# Replacements in a minibinder against NADH-dependent phenylglyoxylate dehydrogenase subunit beta

The target was the beta subunit of NADH-dependent phenylglyoxylate dehydrogenase from Synergistota.

Target sequence: MKFLKPLLDKCVMCGACMSACSKLWAKQDNPDMSRISVKNVTGLPDIRVCDQCGGCIAVCPTMALHRDKNGVVQIDREKCTSCLICVEFCPYASMFFHSDIPSPFKCVACGVCVKACPEGALSIVEQKTEG

Starting binder: GPFEEFREFRRLLRSLTREEKKEFREFIKEEQDEFQKAFEELFKKAKKKKDKDDHDAVAEAFGHYFFRHHFRRQMRFLLRLRRLR

The predicted pose of the binder on its target:
Amino acid sequence: MKFLKPLLDKCVMCGACMSACSKLWAKQDNPDMSRISVKNVTGLPDIRVCDQCGGCIAVCPTMALHRDKNGVVQIDREKCTSCLICVEFCPYASMFFHSDIPSPFKCVACGVCVKACPEGALSIVEQKTEG
Amino acid sequence: GPFEEFREFRRLLRSLTREEKKEFREFIKEEQDEFQKAFEELFKKAKKKKDKDDHDAVAEAFGHYFFRHHFRRQMRFLLRLRRLR
């Protein structure tokens, strides 16, 4: 299973990860369109990024959410009705929505933010699943 | 209109308590089972006839079926939860 892991103690809340992520996936440098969210909460970083737990699969009525070969949860845009149940039910608030993007979106462990982070606060972890 | 119904759907979802979310999860599990059975039967028929283009048409038709049937069931369920408050 492949997922992005944040190291909160290294994050300085510079926003480089959100800029790189939104530029790649949304074609705009806009933190509100990033698949990782970093906010300053009382001087401490609050980092929201999907860890690929799969809880959203269980609540998707059209079964638009599925795991690929790397264990990354992917959204089938053709099945997705943009009902936003997965956004409201994500236990880590890491499934996002923006009115200018036609479906929910989340981190897919692409690693662009890892390359952009100057402090080494993000890494891609790959764990083999049994079976 | 349909936009107003969808806005109300989102408002209801955001207002759910933790216990109501648990109940809605169970309801959705039943919806998934119904969706899965109907989807498999439809693709079984398309597979007997033919190729990839039939599969794409089946997916589009099923999206329309889901919107008309399951969205209204979900909305009614959410409204029932609110009335039990």

All structures and outcomes here were predicted by a structural model and, however plausible, have not been verified by measurement.

1. The first mutant carried Lys21→Phe in the binder's second helix, where the lysine lay against target Phe89 and hydrogen-bonded to the backbone of target Glu88. It ranked lower than the starting design, which remained the current lead. No reliable pose emerged; a rigid ring may have been a poor substitute for the flexible, charged lysine.

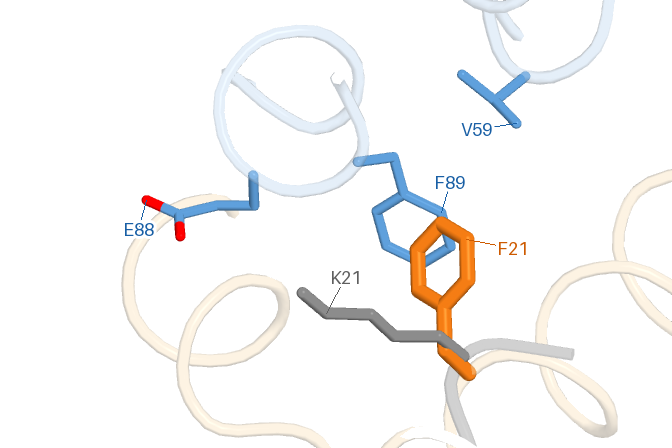
Lys21→Phe overlaid on the earlier pose, with the old side chain gray, the new one orange, and target Val59, Glu88 and Phe89 blue. Throughout, dashed lines are the polar contacts of just the one model drawn; only those that persist from model to model count as bonds in the text.

2. Lys21→Ile was paired with Gln32→Trp, also in helix 2. The glutamine had hydrogen-bonded to the target backbone at Ile57, Ala58 and Cys60 while resting on Pro61 and Met63. The result was a predicted loss, and the binder could not be placed with confidence. Tryptophan cannot reproduce an amide's hydrogen bonding, although either replacement could have been responsible.

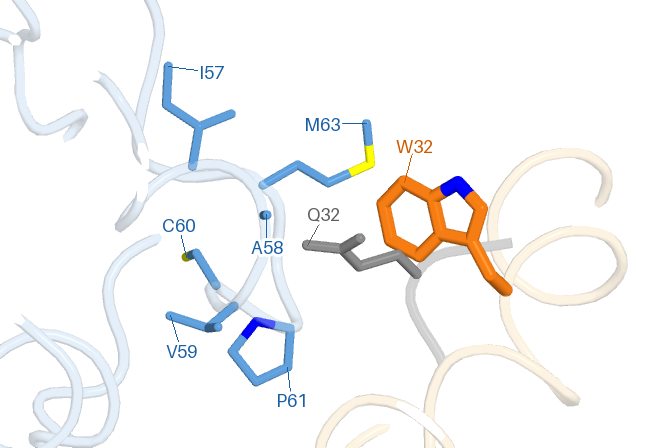
Gln32→Trp overlaid on the earlier pose, beside target Ile57 through Pro61 and Met63.

3. Lys21→Gln put a neutral amide in place of the lysine next to target Glu88 and Phe89. This was predicted to weaken binding. The pose was uncertain, but polarity alone apparently did not make up for the lysine.

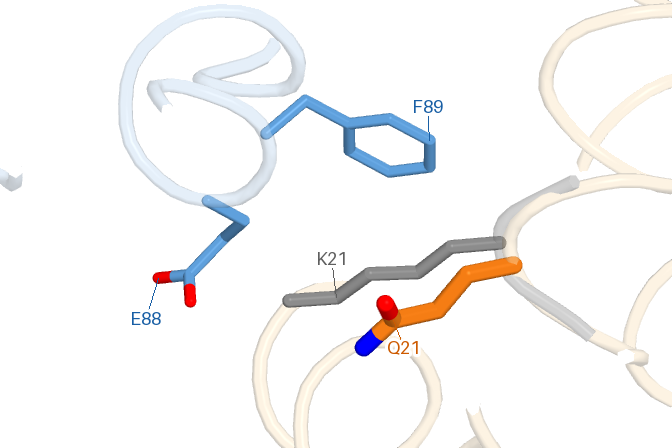
Lys21→Gln on the earlier pose, with target Glu88 and Phe89.

4. Phe62→Ile changed a helix 3 residue that had no consistent contact with the target. The modelled interface improved, and this mutant became the current lead. Ile62 packed against target Lys79, perhaps because the smaller aliphatic group fitted along the lysine's hydrocarbon stem. Binder Lys21 lost its hydrogen bond to the target backbone, so that bond seemed dispensable.

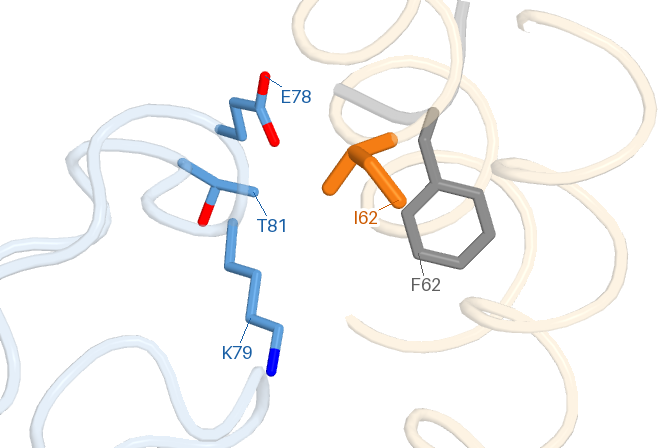
Phe62→Ile, with the old binder overlaid on the new pose near target Glu78, Lys79 and Thr81.

5. In helix 2, Gln36→Arg replaced a side chain that rested on target Met63. The mutant ranked far below the current lead. With no dependable pose, the contacts offered no explanation of why arginine fared badly in this background.

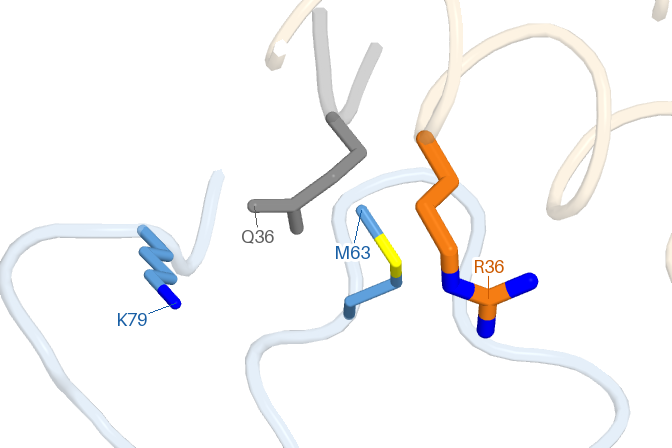
Gln36→Arg beside target Met63 and Lys79.

6. Gln36→Arg, at the contact with target Met63, was next combined with Glu31→Asp, which shortened a helix 2 residue that only grazed target Pro61. A large predicted loss followed. The binder's placement was again unresolved, and the shorter acid had provided no rescue.

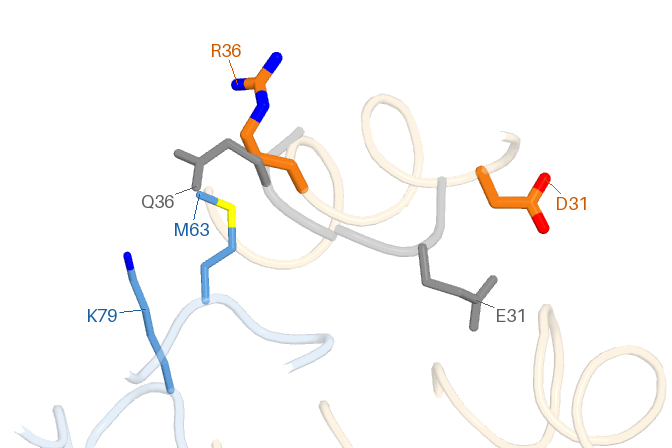
Gln36→Arg and Glu31→Asp on the earlier pose, with target Met63 and Lys79.

7. Gly63→Thr added a side chain where helix 3 just brushed target Thr81. It ranked higher and was carried forward with Ile62. Thr63 made only glancing contact with target Cys80 and Thr81, and binder Phe66 lost its packing on target Thr62. These contacts hardly explained the gain; replacing a flexible glycine may have steadied the helix.

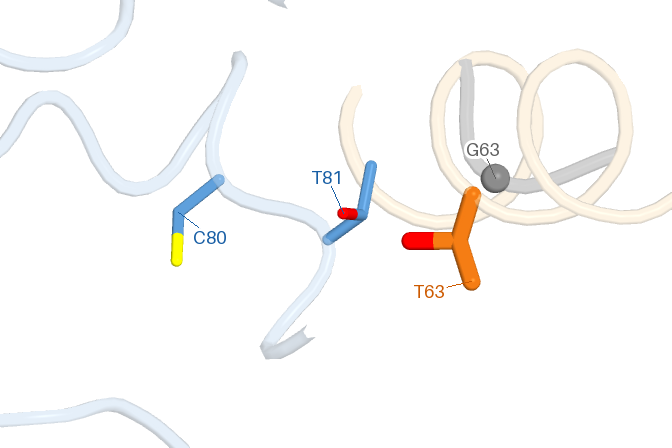
Gly63→Thr near target Cys80 and Thr81.

8. Leu16→Val, in the loop between the first two helices, came with Lys21→Arg. Both original residues leaned on target Phe89. The pair was predicted to weaken binding greatly and gave no trustworthy pose. Hydrophobicity and charge were conserved, which suggested that shape mattered at one or both positions.

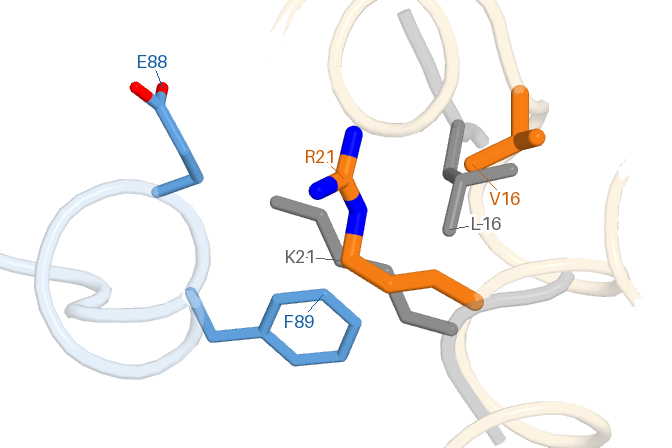
Leu16→Val and Lys21→Arg on the earlier pose, beside target Glu88 and Phe89.

9. The next mutant combined Leu13→Val and Lys21→Leu. Leu13, in helix 1, sat against target Ile85, Glu88 and Phe89, and Lys21 shared the Phe89 contact. It ranked far lower, with no well-defined binding mode. Valine is shorter than leucine and less comfortable in a helix, but its effect could not be separated from removal of the lysine.

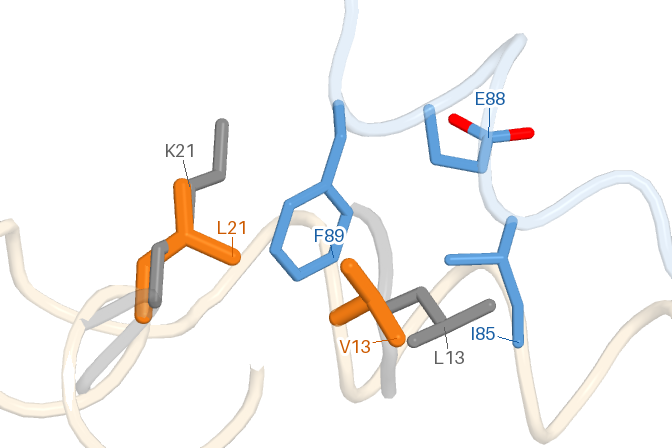
Leu13→Val and Lys21→Leu on the earlier pose, with target Ile85, Glu88 and Phe89.

10. Leu13→Ala cut back the same contact with the target helix, while Asp53→Gly altered a binder loop residue with no lasting target contact. The predicted loss was large. No pose could be trusted; missing hydrophobic bulk at position 13 was a plausible cause, though a looser loop could have contributed.

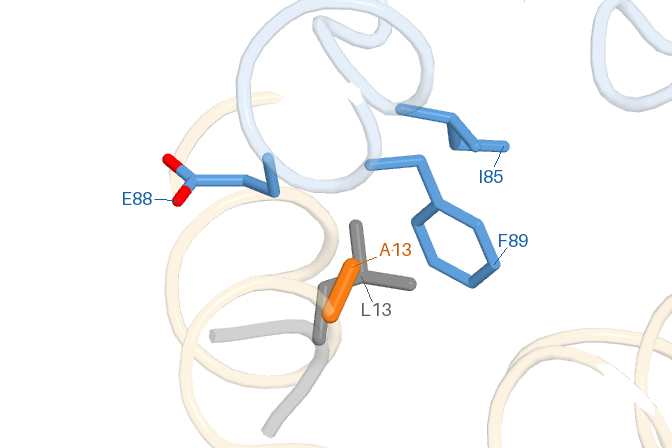
Leu13→Ala on the earlier pose, facing target Ile85, Glu88 and Phe89.

11. Leu16→Ile changed the loop contact with target Phe89, and Val58→Asn changed a helix 3 residue lightly touching target Glu78. The modelled interface deteriorated sharply. Ile16 still reached Phe89, but Asn58 held no steady contact, and binder Phe6 came away from target Leu84. Binder Lys21 regained its backbone hydrogen bond to target Glu88, evidently without compensating. Altered branching in the loop or asparagine's low helix propensity might have been to blame.

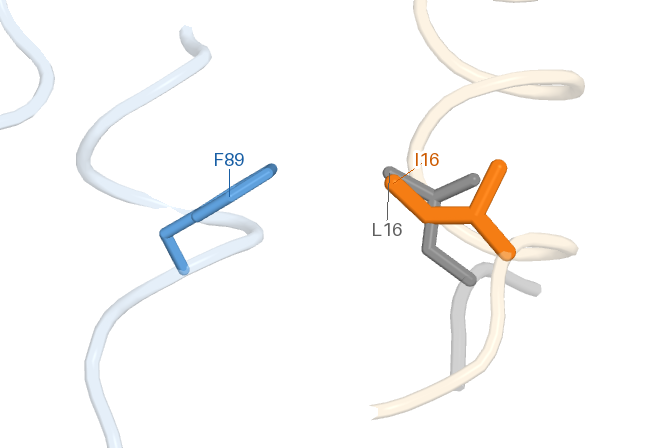
Leu16→Ile next to target Phe89.

12. Leu13→Met was the sole replacement in this mutant, at the position touching target Ile85, Glu88 and Phe89. It ranked far lower and could not be reliably positioned. Since methionine is also hydrophobic, this patch probably preferred leucine's particular branched shape.

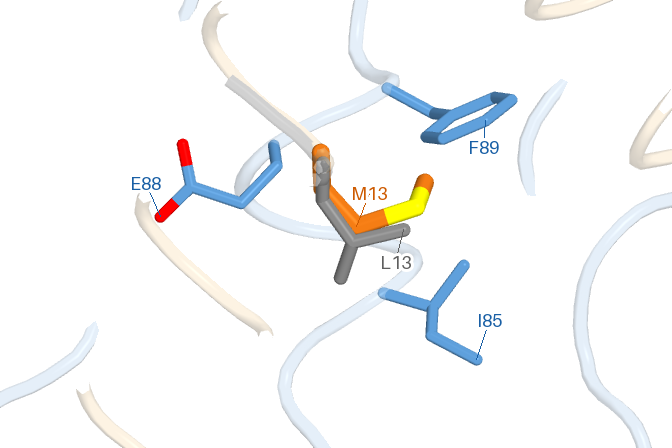
Leu13→Met on the earlier pose, against target Ile85, Glu88 and Phe89.

13. Lys37→Asp and Phe43→His were made together in helix 2. Lys37 had no stable target contact, and Phe43 only skimmed target Glu78. The pair brought a predicted gain, and both entered the current lead. His43 hydrogen-bonded to Glu78, while Asp37 stayed off the interface. A polar ring likely suited the carboxylate better, although the charge reversal at position 37 may also have helped.

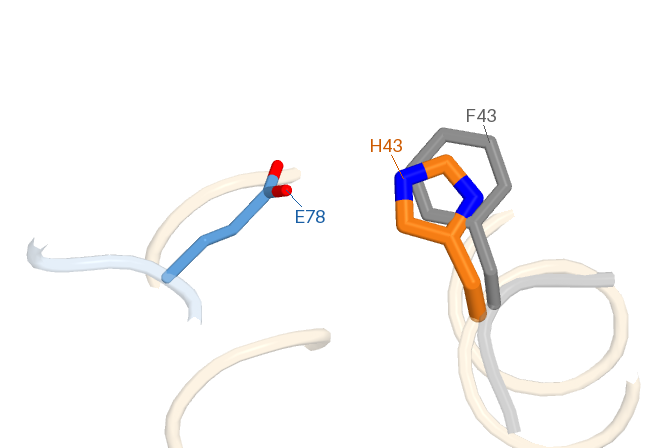
Phe43→His beside target Glu78.

14. Phe9→His, in helix 1 against target Ile85, was combined with Gln36→Arg, against target Met63. The ranking was essentially unchanged, and the current lead was retained. Both new residues kept their predecessors' contacts, and binder Ile62 and Phe66 picked up target Thr62. The earlier cost of Arg36 therefore seemed to depend on context, with either His9 or the intervening replacements offsetting it.

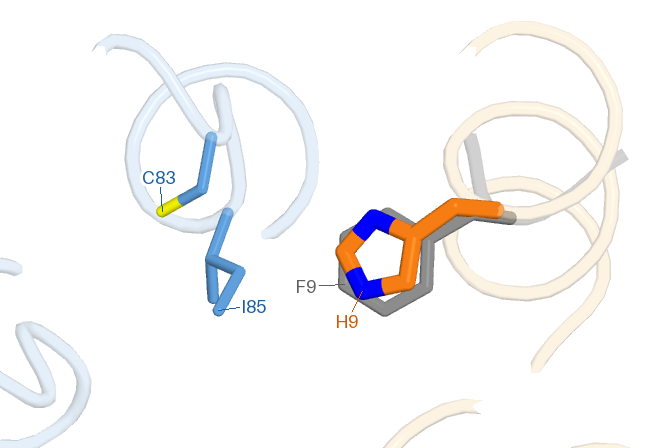
Phe9→His with target Cys83 and Ile85.

15. Phe66→Met removed a helix 3 ring that lay across target Pro61, Thr81 and Cys83. Binding was predicted to weaken markedly. Met66 found no steady partner, and although binder Phe67 now reached target Thr81, binder Val58 and Ala59 lost target Glu78, and Ile62 lost target Lys79. The broad ring probably helped seat this whole stretch of helix.

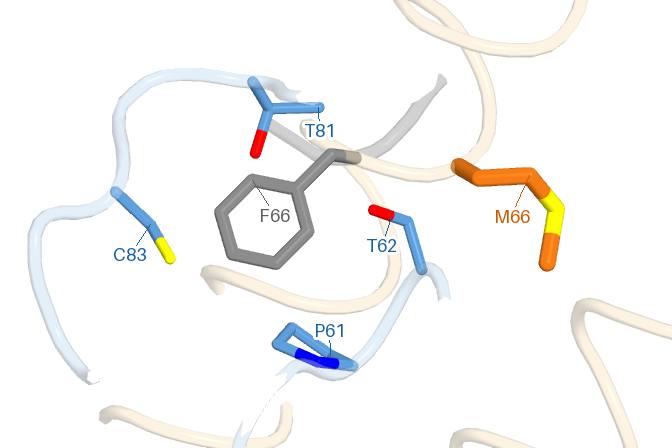
Phe66→Met among target Pro61, Thr62, Thr81 and Cys83.

16. Phe6→Tyr added a hydroxyl to a helix 1 ring that contacted target Cys83 and Leu84. With it came Gln74→Glu in helix 3, at a marginal contact with target Pro61 and Ile85. This mutant ranked far lower. Tyr6 kept Cys83 and hydrogen-bonded to the backbone of target Ser82 but gave up Leu84, and binder Ala59 lost target Glu78. Glu74 remained peripheral. Either the hydroxyl or a new charge near hydrophobic surface could have been costly.

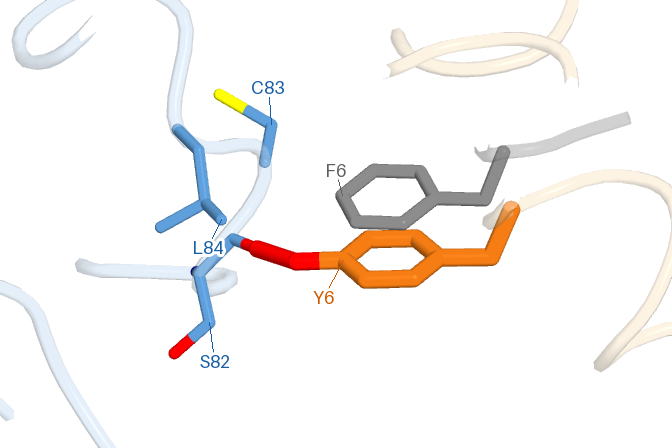
Phe6→Tyr near target Ser82, Cys83 and Leu84.

17. Phe6→Met, at the same contact with target Cys83 and Leu84, was paired with Ala59→Gln, where helix 3 met target Glu78. The modelled interface improved, making this the current lead. Met6 packed only on Cys83, whereas Gln59 kept Glu78 and added a hydrogen bond to the backbone of target Cys80. The amide's longer reach was an attractive explanation, but neither replacement was tested alone.

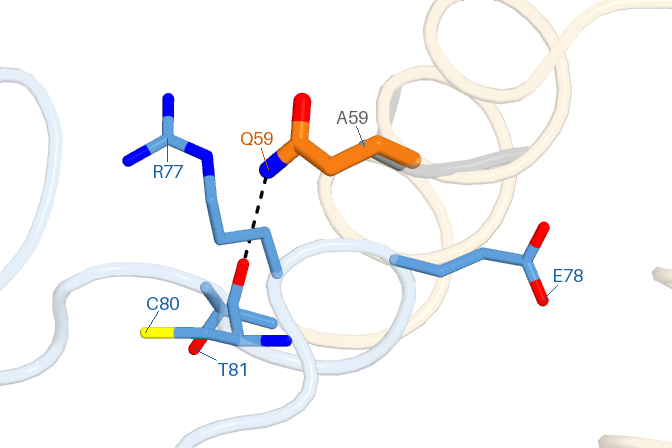
Ala59→Gln with target Arg77, Glu78, Cys80 and Thr81.

18. Val58→Ile and Ile62→Tyr enlarged the helix 3 residues resting on target Glu78 and Lys79, respectively. The outcome was a predicted loss. Ile58 retained Glu78 and Tyr62 touched both target residues, while binder Phe35 gained target Pro61 and binder Gln59 gained target Arg77. The added contacts did not account for the result, though it was consistent with the earlier preference for isoleucine over an aromatic ring at position 62.

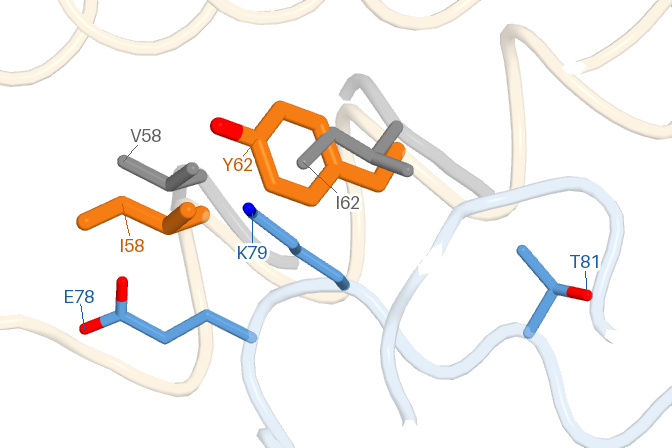
Val58→Ile and Ile62→Tyr beside target Glu78, Lys79 and Thr81.

19. Ile62→Gln put a polar side chain at the contact with target Lys79. The modelled interface deteriorated substantially. Gln62 hydrogen-bonded to the backbone of target Glu78, but the Lys79 packing disappeared, as did that of binder Val58 on Glu78. The new bond apparently could not repay the lost nonpolar contact.

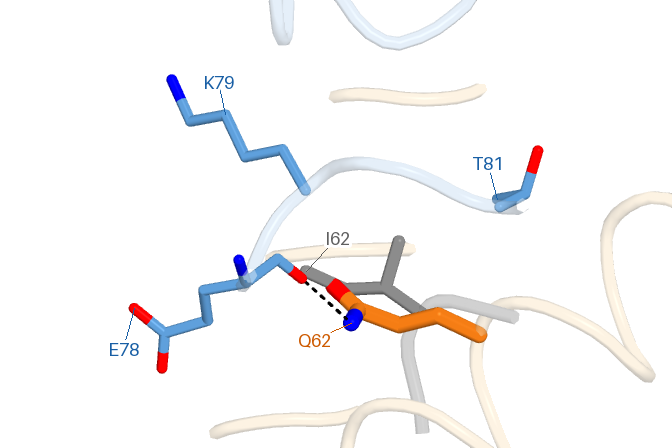
Ile62→Gln near target Glu78, Lys79 and Thr81.

The best design overall was mutant 17, which ranked far above the start and had a confidently predicted interface. It carried Phe6→Met, Lys37→Asp, Phe43→His, Ala59→Gln, Phe62→Ile and Gly63→Thr.

Final binder: GPFEEMREFRRLLRSLTREEKKEFREFIKEEQDEFQDAFEELHKKAKKKKDKDDHDAVQEAITHYFFRHHFRRQMRFLLRLRRLR

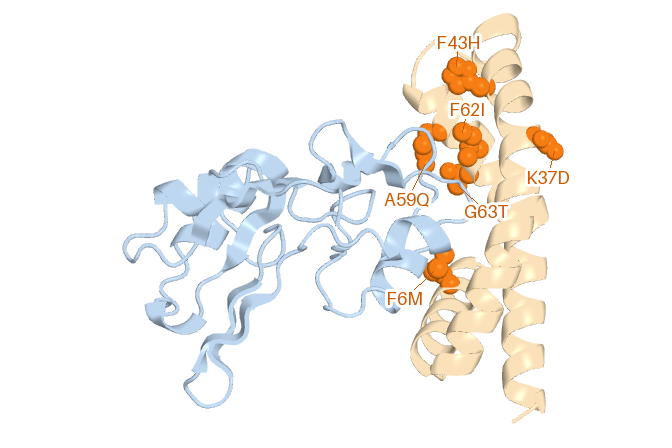
The whole final complex, with the target pale blue, the binder pale orange and the side chains that differ from the start as orange spheres.

The predictions favored a closely fitted, largely hydrophobic surface over target Ile85 and Phe89, built from binder Phe9, Leu13, Leu16, Lys21 and Phe24, with binder Arg10 and Arg14 forming salt bridges to target Glu88. Every mutant that altered Leu13, Leu16 or Lys21 ranked lower, although Leu16 was never changed alone. Around target Val59 to Met63, the preferred design kept binder Ile28, Phe35 and Gln36 for packing and the Gln32 amide for hydrogen bonds to the backbone.

Along the target loop from Glu78 to Cys83, the predictions favored a binder with an aromatic ring at 66, a compact aliphatic residue at 62 and threonine over glycine at 63. Gln59 with Met6, and His43 with Asp37, were favored as pairs, though in the final model it was binder His55, rather than His43, that hydrogen-bonded to target Glu78. The predictions argued against reshaping the residues around target Phe89, removing the binder's Phe66 ring, or trading its Ile62 packing for a hydrogen bond.